The binder, an antibody Fv, covers a largely basic surface on a nuclear receptor domain-containing protein, formed by helical segments and adjoining loops rich in lysine and arginine. All structures and binding outcomes here are computed predictions, and none comes from an experiment.

Target sequence: EDLDELCPVCGDKVSGYHYGLLTCESCKGFFKRTVQNNKRYTCIENQNCQIDKTQRKRCPYCRFQKCLSVGMKLEVQCQCSSS

Starting design: VH: QVQLQESGPGLVAPSQSLSITCTVSGFSLTSYAVNWVRQPPGKGLEWLGMIFSDGSANYNSALKSRLSISKDNSKSQVFLKMNSLHTDDTARYYCAREEGDALDYWGQGTTVTVSS VL: DIVLTQSPASLSASVGETVTITCRASGNIYNNLAWYQQKQGKSPQLLVYYANKLQDGVPSRFSGSGSGTQYSLKINSLQPDDFGSYYCQHDDEGLTFGGGTKLEIK

Backbone model:
């Protein structure tokens, strides 16, 4: 299906439903790499950097925070454990 | 029509500085990041760094201490400066526009030879 | 840091053949991989981005595939103009290139 919405993280073209919402390929990969590889970033500014497709790589700390704030999450697993 | 063109000094002595200018047309430097890539003769591609639309830059960590990338939006120019040259810096230097986490348009490149 | 290893380093093939070039990443890169063609004496040109998306103007006989750590560029029905070097590239807050694959006419 042709998706013409904009990525809520960076405003790039949406490529499909990823991690709980429609995002672009770039933010999909970034979020997954960050979580799966336990990456940690530092913001050298005030932790409120603007994130758009032209500058999204400038501050990975703020990019990741924005991913979380717009609701990106790892795909929910089956809750089969009692613990 | 998107175009990028590099202009550099050609021959530079070791220990001196390299300055290359990338002149762009068909797009605005306030709307796209630009990357620098080099290719030593007969070898592969090496990323040097990039400049974001807001003028801040990221650098290849191995070269960071010797690199400076800047731009002049009104002249549509991006600048690469590299200090403390050695013969291993001999390469063809490219600037390229970033789109989709890739480089969709490249300049023709300019060859820089570092030799006594 | 991610390292990209291309194979083969060089390859000979005839016009009309189908070839596959591979790029292996040292860790999962989640489809953030591009392919470039560089003809002798020319600048690189983007062929594929995000592992399998074809750049505008690139012939459909080129295709990218793969996931995780293993990615491939396939060229169907080689043309004389396809000979040259091919590079893969990953972006993780900076670009990393593979070592290249040289495709030569047999």
């Amino acid at each position: 299906e042709d998706l013409d919405e904009l990525c809520p993280v960076c405003g790039d073209k949406v490529s499909g439903y990823h991690y709980g919402l429609l995002t672009c390929e770039s933010c999909k990969g970034f979020f997954k790499r960050t979580v799966q590889n336990n990456k940690r970033y530092t913001c050298i500014e005030n932790q409120n950097c603007q994130i758009d497709k032209t500058q999204r790589k400038r501050c990975p700390y703020c990019r990741f925070q924005k991913c979380l704030s717009v609701g990106m999450k790892l795909e929910v697993q089956c809750q089969c454990s009692s613990s | 029509q998107v175009q990028l063109q590099e202009s550099g000094p050609g021959l530079v002595a070791p220990s001196q500085s390299l300055s290359i200018t990338c002149t762009v047309s068909g797009f605005s430097l306030t709307s796209y990041a630009v990357n620098w890539v080099r290719q030593p003769p007969g070898k592969g591609l090496e990323w040097l760094g990039m400049i974001f639309s807001d003028g801040s830059a990221n650098y290849n960590s191995a070269l960071k201490s010797r690199l400076s990338i800047s731009k002049d939006n009104s002249k549509s120019q991006v600048f690469l400066k590299m200090n403390s040259l050695h013969t291993d810096d001999t390469a063809r230097y490219y600037c390229a526009r970033e789109e989709g986490d890739a480089l969709d348009y490249w300049g023709q490149g300019t060859t820089v030879t570092v030799s006594s | 840091d991610i390292v990209l290893t291309q194979s083969p380093a060089s390859l000979s093939a005839s016009v009309g053949e189908t070839v596959t070039i591979t790029c292996r990443a040292s860790g999962n890169i989640y489809n953030n991989l591009a392919w470039y063609q560089q003809k002798q004496g020319k600048s690189p040109q983007l062929l594929v981005y995000y592992a399998n998306k074809l750049q505008d103007g690139v012939p459909s006989r080129f295709s990218g595939s793969g996931s995780g750590t293993q990615y491939s560029l396939k060229i169907n029905s080689l043309q004389p103009d396809d000979f040259g070097s091919y590079y893969c590239q990953h972006d993780d807050e900076g670009l990393t290139f593979g070592g290249g694959t040289k495709l030569e006419i047999k």

Numbering is sequential along each chain, not by an antibody convention. Each variant is made from, and compared with, the best design so far, the incumbent.

## Variant 1

Heavy-chain Tyr32Arg + Glu99Tyr lowers predicted affinity. In the incumbent, Tyr32 in CDR-H1 grazes target Thr54, and Glu99 in CDR-H3 lies near the like-charged target Asp12. The variant has no reliable pose. Both swaps make the binder more positive, which may suit this basic surface poorly.

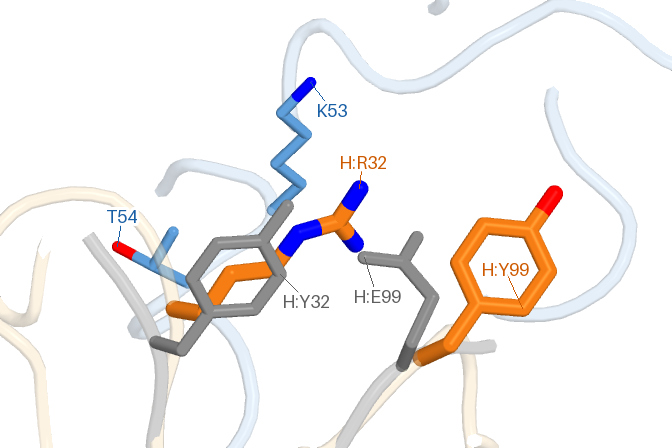
Heavy-chain Tyr32Arg + Glu99Tyr near target Lys53 and Thr54, with old side chains gray, new ones orange and target residues blue. Here and below, any dashes link polar atoms that lie close in one sampled model; a bond that most other predictions lack is treated as absent in the text.

## Variant 2

With heavy-chain Tyr32Phe, predicted binding is essentially unchanged. Either ring only brushes target Thr54, suggesting that the hydroxyl contributes little. Heavy-chain Ser56 gains packing against target Arg58 without evident benefit.

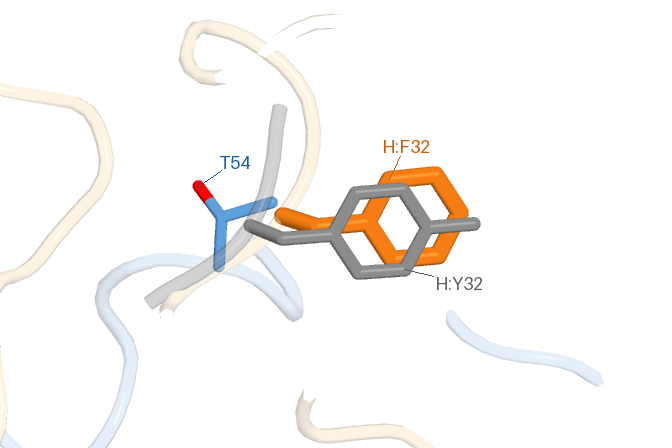
Heavy-chain Tyr32Phe beside target Thr54.

## Variant 3

Heavy-chain Ser53Tyr + Asp101Ser with light-chain Asp91Glu is strongly disfavored by the calculation. Ser53 hydrogen-bonds to target Thr54 and Gln55, Asp101 engages target Ser26 and Arg56, and Asp91 forms a salt bridge with target Lys57. No convincing pose remains. Added bulk, lost charge or a longer acid could each be responsible.

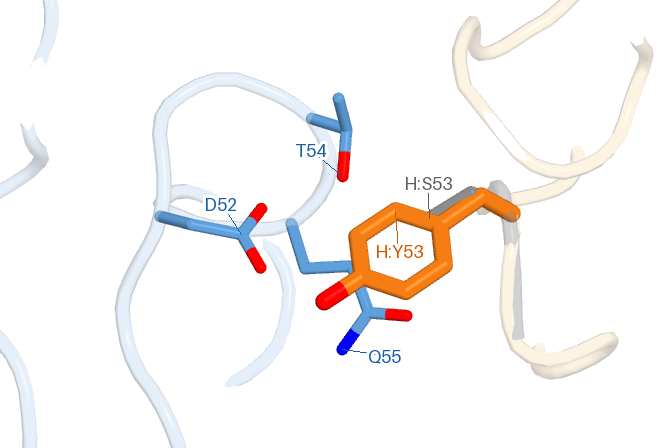
Heavy-chain Ser53Tyr, overlaid on the incumbent's pose, with target Asp52, Thr54 and Gln55.

## Variant 4

Predicted affinity decreases with heavy-chain Ser56Asn and light-chain Asp92Ser + Leu95Met. Ser92 loses the aspartate's salt bridges to target Arg33 and Lys39, a plausible main cost. Asn56 rests against target Arg58 without the serine's hydrogen bond, and Met95 loses a marginal contact with target Lys57. A new salt bridge from light-chain Lys53 to target Glu25 apparently fails to compensate.

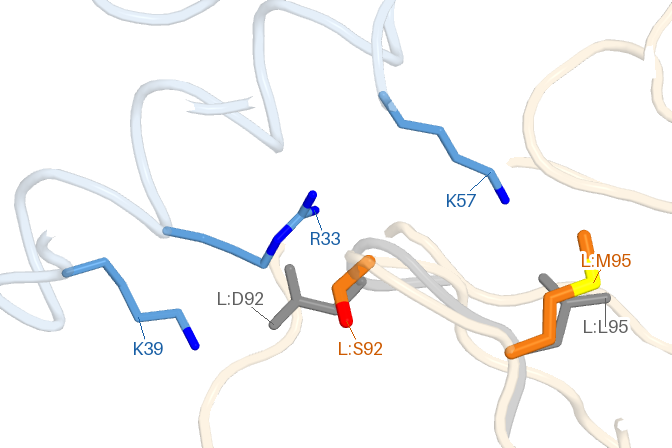
Light-chain Asp92Ser + Leu95Met with target Arg33, Lys39 and Lys57.

## Variant 5

Heavy-chain Asp54Ser with light-chain Lys53Asn + Asp91Gln is predicted to weaken binding greatly. The swaps remove the acids that pair with target Arg58 and Lys57, along with a lysine lying against target Glu25. The variant cannot be placed with confidence, so blaming the lost salt bridges is an inference.

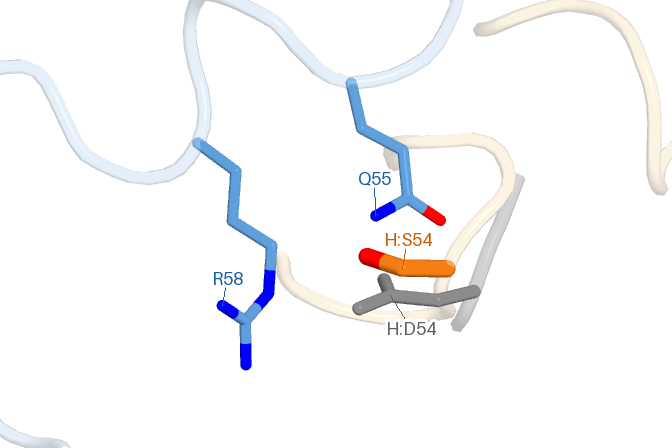
Heavy-chain Asp54Ser, overlaid on the incumbent's pose, with target Gln55 and Arg58.

## Variant 6

For heavy-chain Ser53Gly, predicted affinity is lower. The CDR-H2 serine hydrogen-bonds to target Thr54 and Gln55, and the variant lacks a dependable pose. In this incumbent, the hydroxyl may help hold the loop against the target.

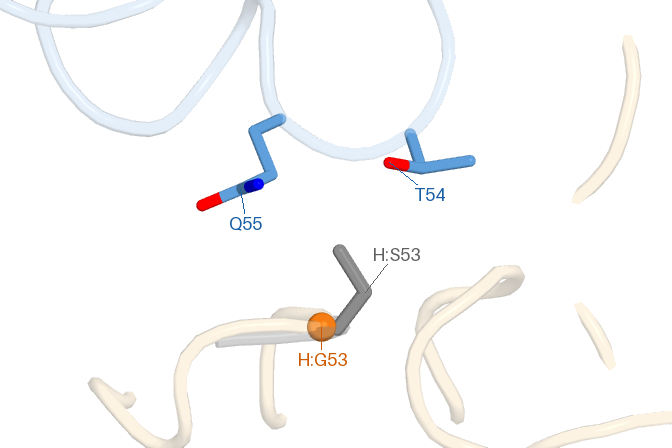
Heavy-chain Ser53Gly beside target Thr54 and Gln55.

## Variant 7

Heavy-chain Phe52Asp with light-chain His90Asp + Asp92Gln sharply reduces predicted binding. Phe52 lies against target Gln55, Lys57 and Arg58, His90 skims target Arg33, and Asp92 pairs with target Arg33 and Lys39. The variant finds no reliable pose despite its extra negative charge, suggesting that acids need the right placement and cannot simply stand in for packing.

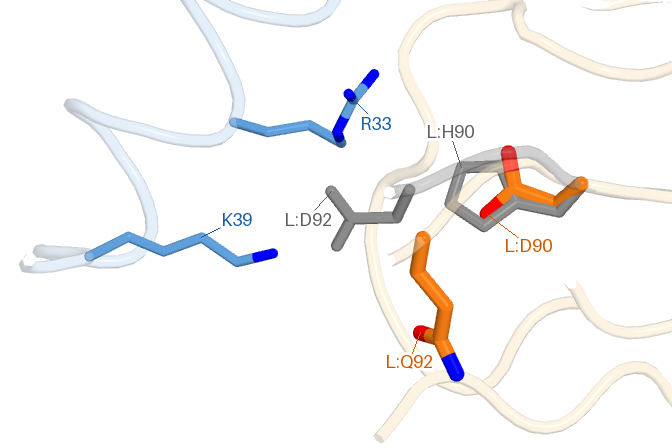
Light-chain His90Asp + Asp92Gln, overlaid on the incumbent's pose, with target Arg33 and Lys39.

## Variant 8

Predicted affinity increases with heavy-chain Ala33Asn + Phe52Ile and light-chain Asn28Tyr, and this variant becomes the incumbent. Asn33 hydrogen-bonds to the backbone of target Thr54, which alanine only grazes. Ile52 keeps contact with target Gln55 and Arg58 but leaves Lys57, while Tyr28 just reaches target Arg33 and Asn37.

Target Lys57 gains a salt bridge from heavy-chain Asp101 and a hydrogen bond to its backbone from heavy-chain Asn58. Meanwhile, heavy-chain Ser53 and Asp54 lose hydrogen bonds to target Gln55, and Ser56 loses its bond to target Arg58. The heavy-chain loops seem to reseat, but no swap can be credited alone.

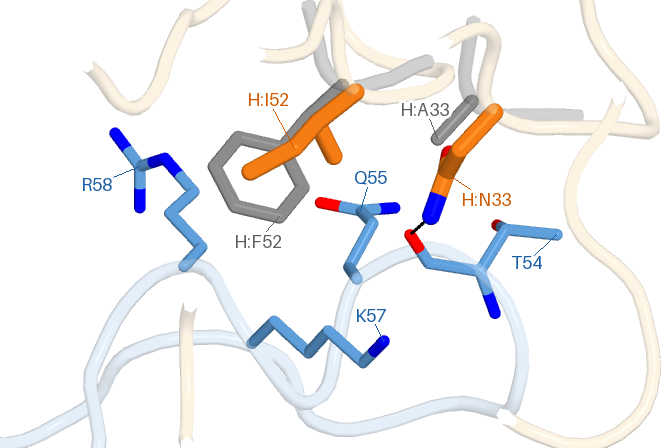
Heavy-chain Ala33Asn + Phe52Ile with target Thr54, Gln55, Lys57 and Arg58.

## Variant 9

Under light-chain Tyr28Glu + Tyr50Arg, predicted affinity is much lower. Tyr28 lightly touches target Arg33 and Asn37, and Tyr50 in CDR-L2 sits against target Glu25. No trustworthy pose results. Arginine could in principle pair with that glutamate, but it removes a flat packing surface and may be repelled by nearby target Arg56.

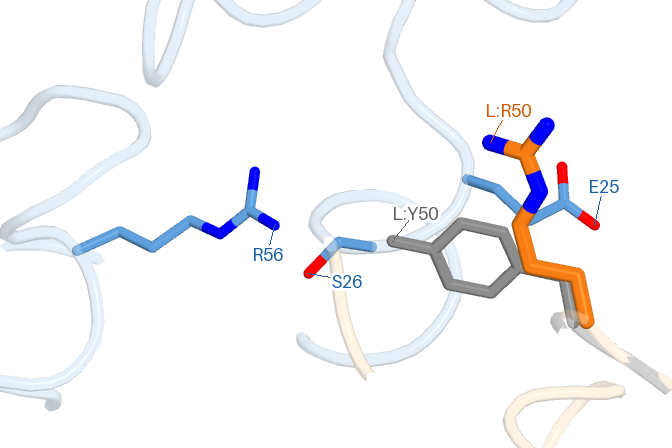
Light-chain Tyr50Arg with target Glu25, Ser26 and Arg56.

## Variant 10

Heavy-chain Ser31Val is disfavored by the calculation. Both side chains make only glancing contact with target Thr54, but heavy-chain Ser53 loses its packing against that residue. The branched valine may disturb the neighboring loop, although the contacts explain little.

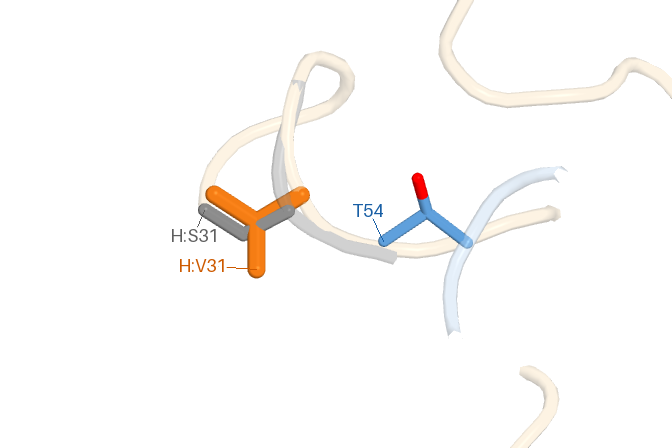
Heavy-chain Ser31Val beside target Thr54.

## Variant 11

Predicted binding is greatly reduced by heavy-chain Ser31Gly + Asp101Asn with light-chain Asp92Ile. Ser31 is peripheral, whereas Asp101 forms salt bridges with target Arg56 and Lys57, and Asp92 with target Arg33 and Lys39. The variant has no secure pose, probably because neither asparagine nor isoleucine supplies the charge for these pairings.

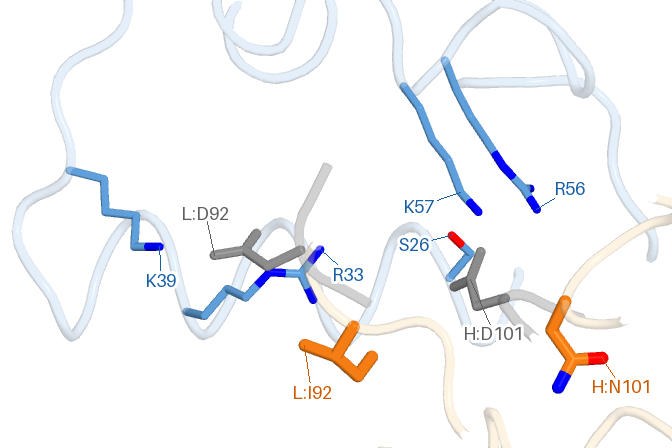
Light-chain Asp92Ile and heavy-chain Asp101Asn with target Ser26, Arg33, Lys39, Arg56 and Lys57.

## Variant 12

Light-chain Tyr30Glu + Glu93Gly is predicted to strengthen binding and is carried forward. Glu30 in CDR-L1 keeps the tyrosine's packing against target Lys32, Arg33 and Gln36, while bringing negative charge to this basic helix. Gly93 gives up the glutamate's packing against target Lys57 and Pro60 and its salt bridge to target Arg63. Better charge matching or a freer CDR-L3 might outweigh that loss, though the contacts do not settle the cause.

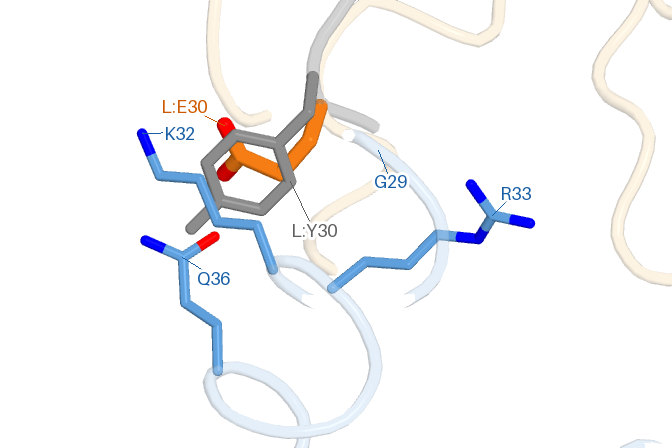
Light-chain Tyr30Glu with target Gly29, Lys32, Arg33 and Gln36.

## Variant 13

With light-chain Tyr28Asn + Asp92Tyr + Gly93Tyr, predicted affinity decreases steeply. In the current incumbent, Tyr28 lies against target Gln36 and Asn37 and makes a backbone hydrogen bond with the latter. The swaps remove that ring, abolish the Asp92 salt bridges and add bulk where Gly93 skims target Lys57. Any of these could account for the lack of a credible pose.

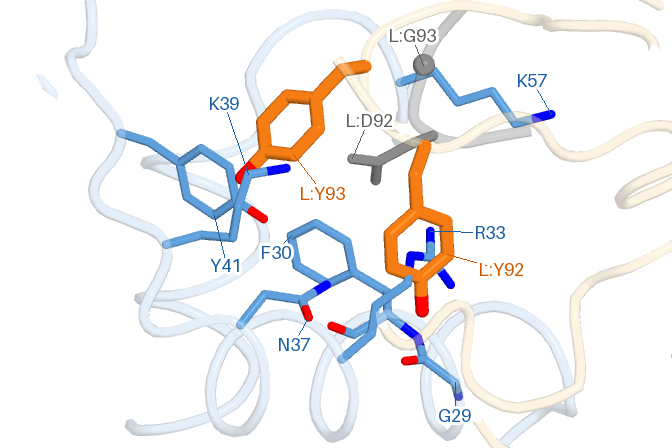
Light-chain Asp92Tyr + Gly93Tyr, overlaid on the incumbent's pose, with target residues including Arg33, Lys39 and Lys57.

## Variant 14

Heavy-chain Ser53Ala + Asp54Tyr with light-chain Gly93Pro weakens predicted binding. Ala53 still touches target Thr54 but loses the hydrogen bond. Tyr54 trades the salt bridge with target Arg58 for packing and a hydrogen bond, and adds a backbone bond to target Thr54. Pro93, like glycine, hardly reaches the target.

Elsewhere, heavy-chain Asn33 loses its hydrogen bond to target Thr54, and heavy-chain Met50 and light-chain Asp91 stop packing against target Lys57. The new contacts apparently do not repay these losses.

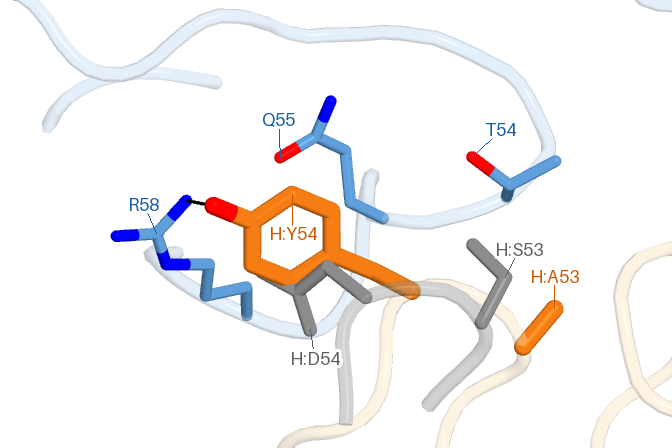
Heavy-chain Ser53Ala + Asp54Tyr with target Thr54, Gln55 and Arg58.

## Variant 15

Predicted binding is improved by heavy-chain Ser53Gly, which enters the incumbent. A backbone-to-backbone hydrogen bond with target Thr54 replaces the serine's contacts, and heavy-chain Asp54 regains its backbone bond to target Gln55, although Ile52 loses contact with target Arg58.

The same swap lowers predicted affinity in variant 6. With heavy-chain Asn33 now holding target Thr54 and the smaller Ile52 alongside, the hydroxyl may be dispensable, leaving glycine to bring the backbones together.

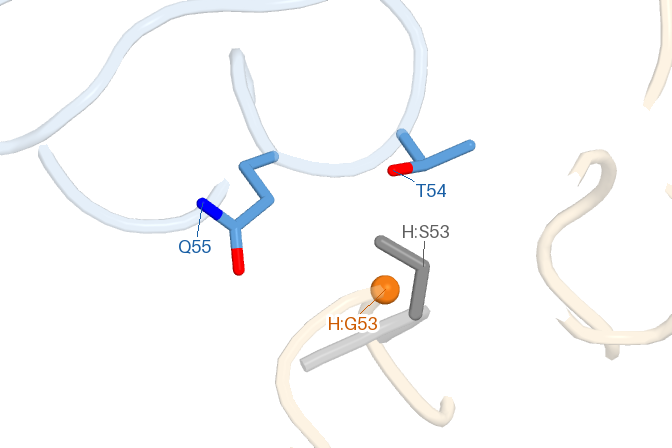
Heavy-chain Ser53Gly beside target Thr54 and Gln55.

## Variant 16

Heavy-chain Asn33Asp + Asp54Gly with light-chain Tyr28Asn gives far lower predicted affinity, and the incumbent stands. Aspartate cannot donate the hydrogen bond that Asn33 likely offers the target Thr54 backbone. Gly54 cannot pair with target Arg58, and Asn28 lacks the ring that covers target Gln36 and Asn37. No reliable pose emerges to separate these effects.

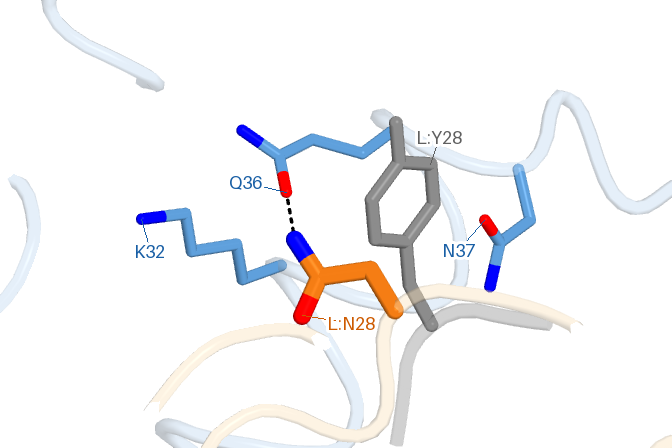
Light-chain Tyr28Asn with target Lys32, Gln36 and Asn37.

## What the predictions favor

The best design is variant 15, carrying heavy-chain Ala33Asn + Phe52Ile + Ser53Gly and light-chain Asn28Tyr + Tyr30Glu + Glu93Gly. Its predicted binding is far stronger than the starting design's, and its interface is modelled with moderate confidence.

Final design: VH: QVQLQESGPGLVAPSQSLSITCTVSGFSLTSYNVNWVRQPPGKGLEWLGMIIGDGSANYNSALKSRLSISKDNSKSQVFLKMNSLHTDDTARYYCAREEGDALDYWGQGTTVTVSS VL: DIVLTQSPASLSASVGETVTITCRASGYIENNLAWYQQKQGKSPQLLVYYANKLQDGVPSRFSGSGSGTQYSLKINSLQPDDFGSYYCQHDDGGLTFGGGTKLEIK

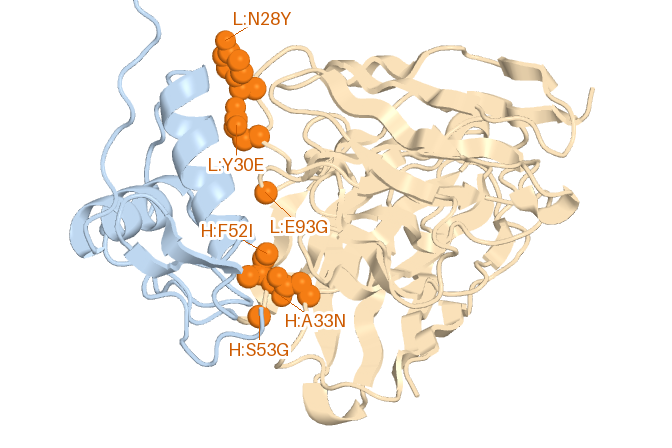
The final complex, with the target pale blue, the binder pale orange and side chains that differ from the start as orange spheres.

The predictions favor acids placed against the target's basic residues. Heavy-chain Asp54 pairs with Arg58, Glu98 with Lys57, Glu99 with Lys53, and Asp101 with Arg56 and Lys57. Light-chain Glu30 pairs with Lys32, Asp91 with Lys57, and Asp92 with Arg33 and Lys39.

The target's Thr54–Gln55 loop appears to suit close backbone hydrogen bonding, supplied by heavy-chain Asn33, Gly53 and Asp54, with the glycine favored only in the remodelled setting. Packing comes from heavy-chain Met50 and Ile52 against target Lys57 and Gln55, light-chain Tyr28 against target Gln36 and Asn37, and light-chain Tyr50 against target Glu25 and Ser26.

The calculations argue against replacing the salt-bridging aspartates, introducing arginines, stripping those light-chain rings or adding bulk at heavy-chain positions 31 and 53. Apart from Ser31Val, these cautions rest on combined swaps, so they apply more firmly to the pattern than to any single position.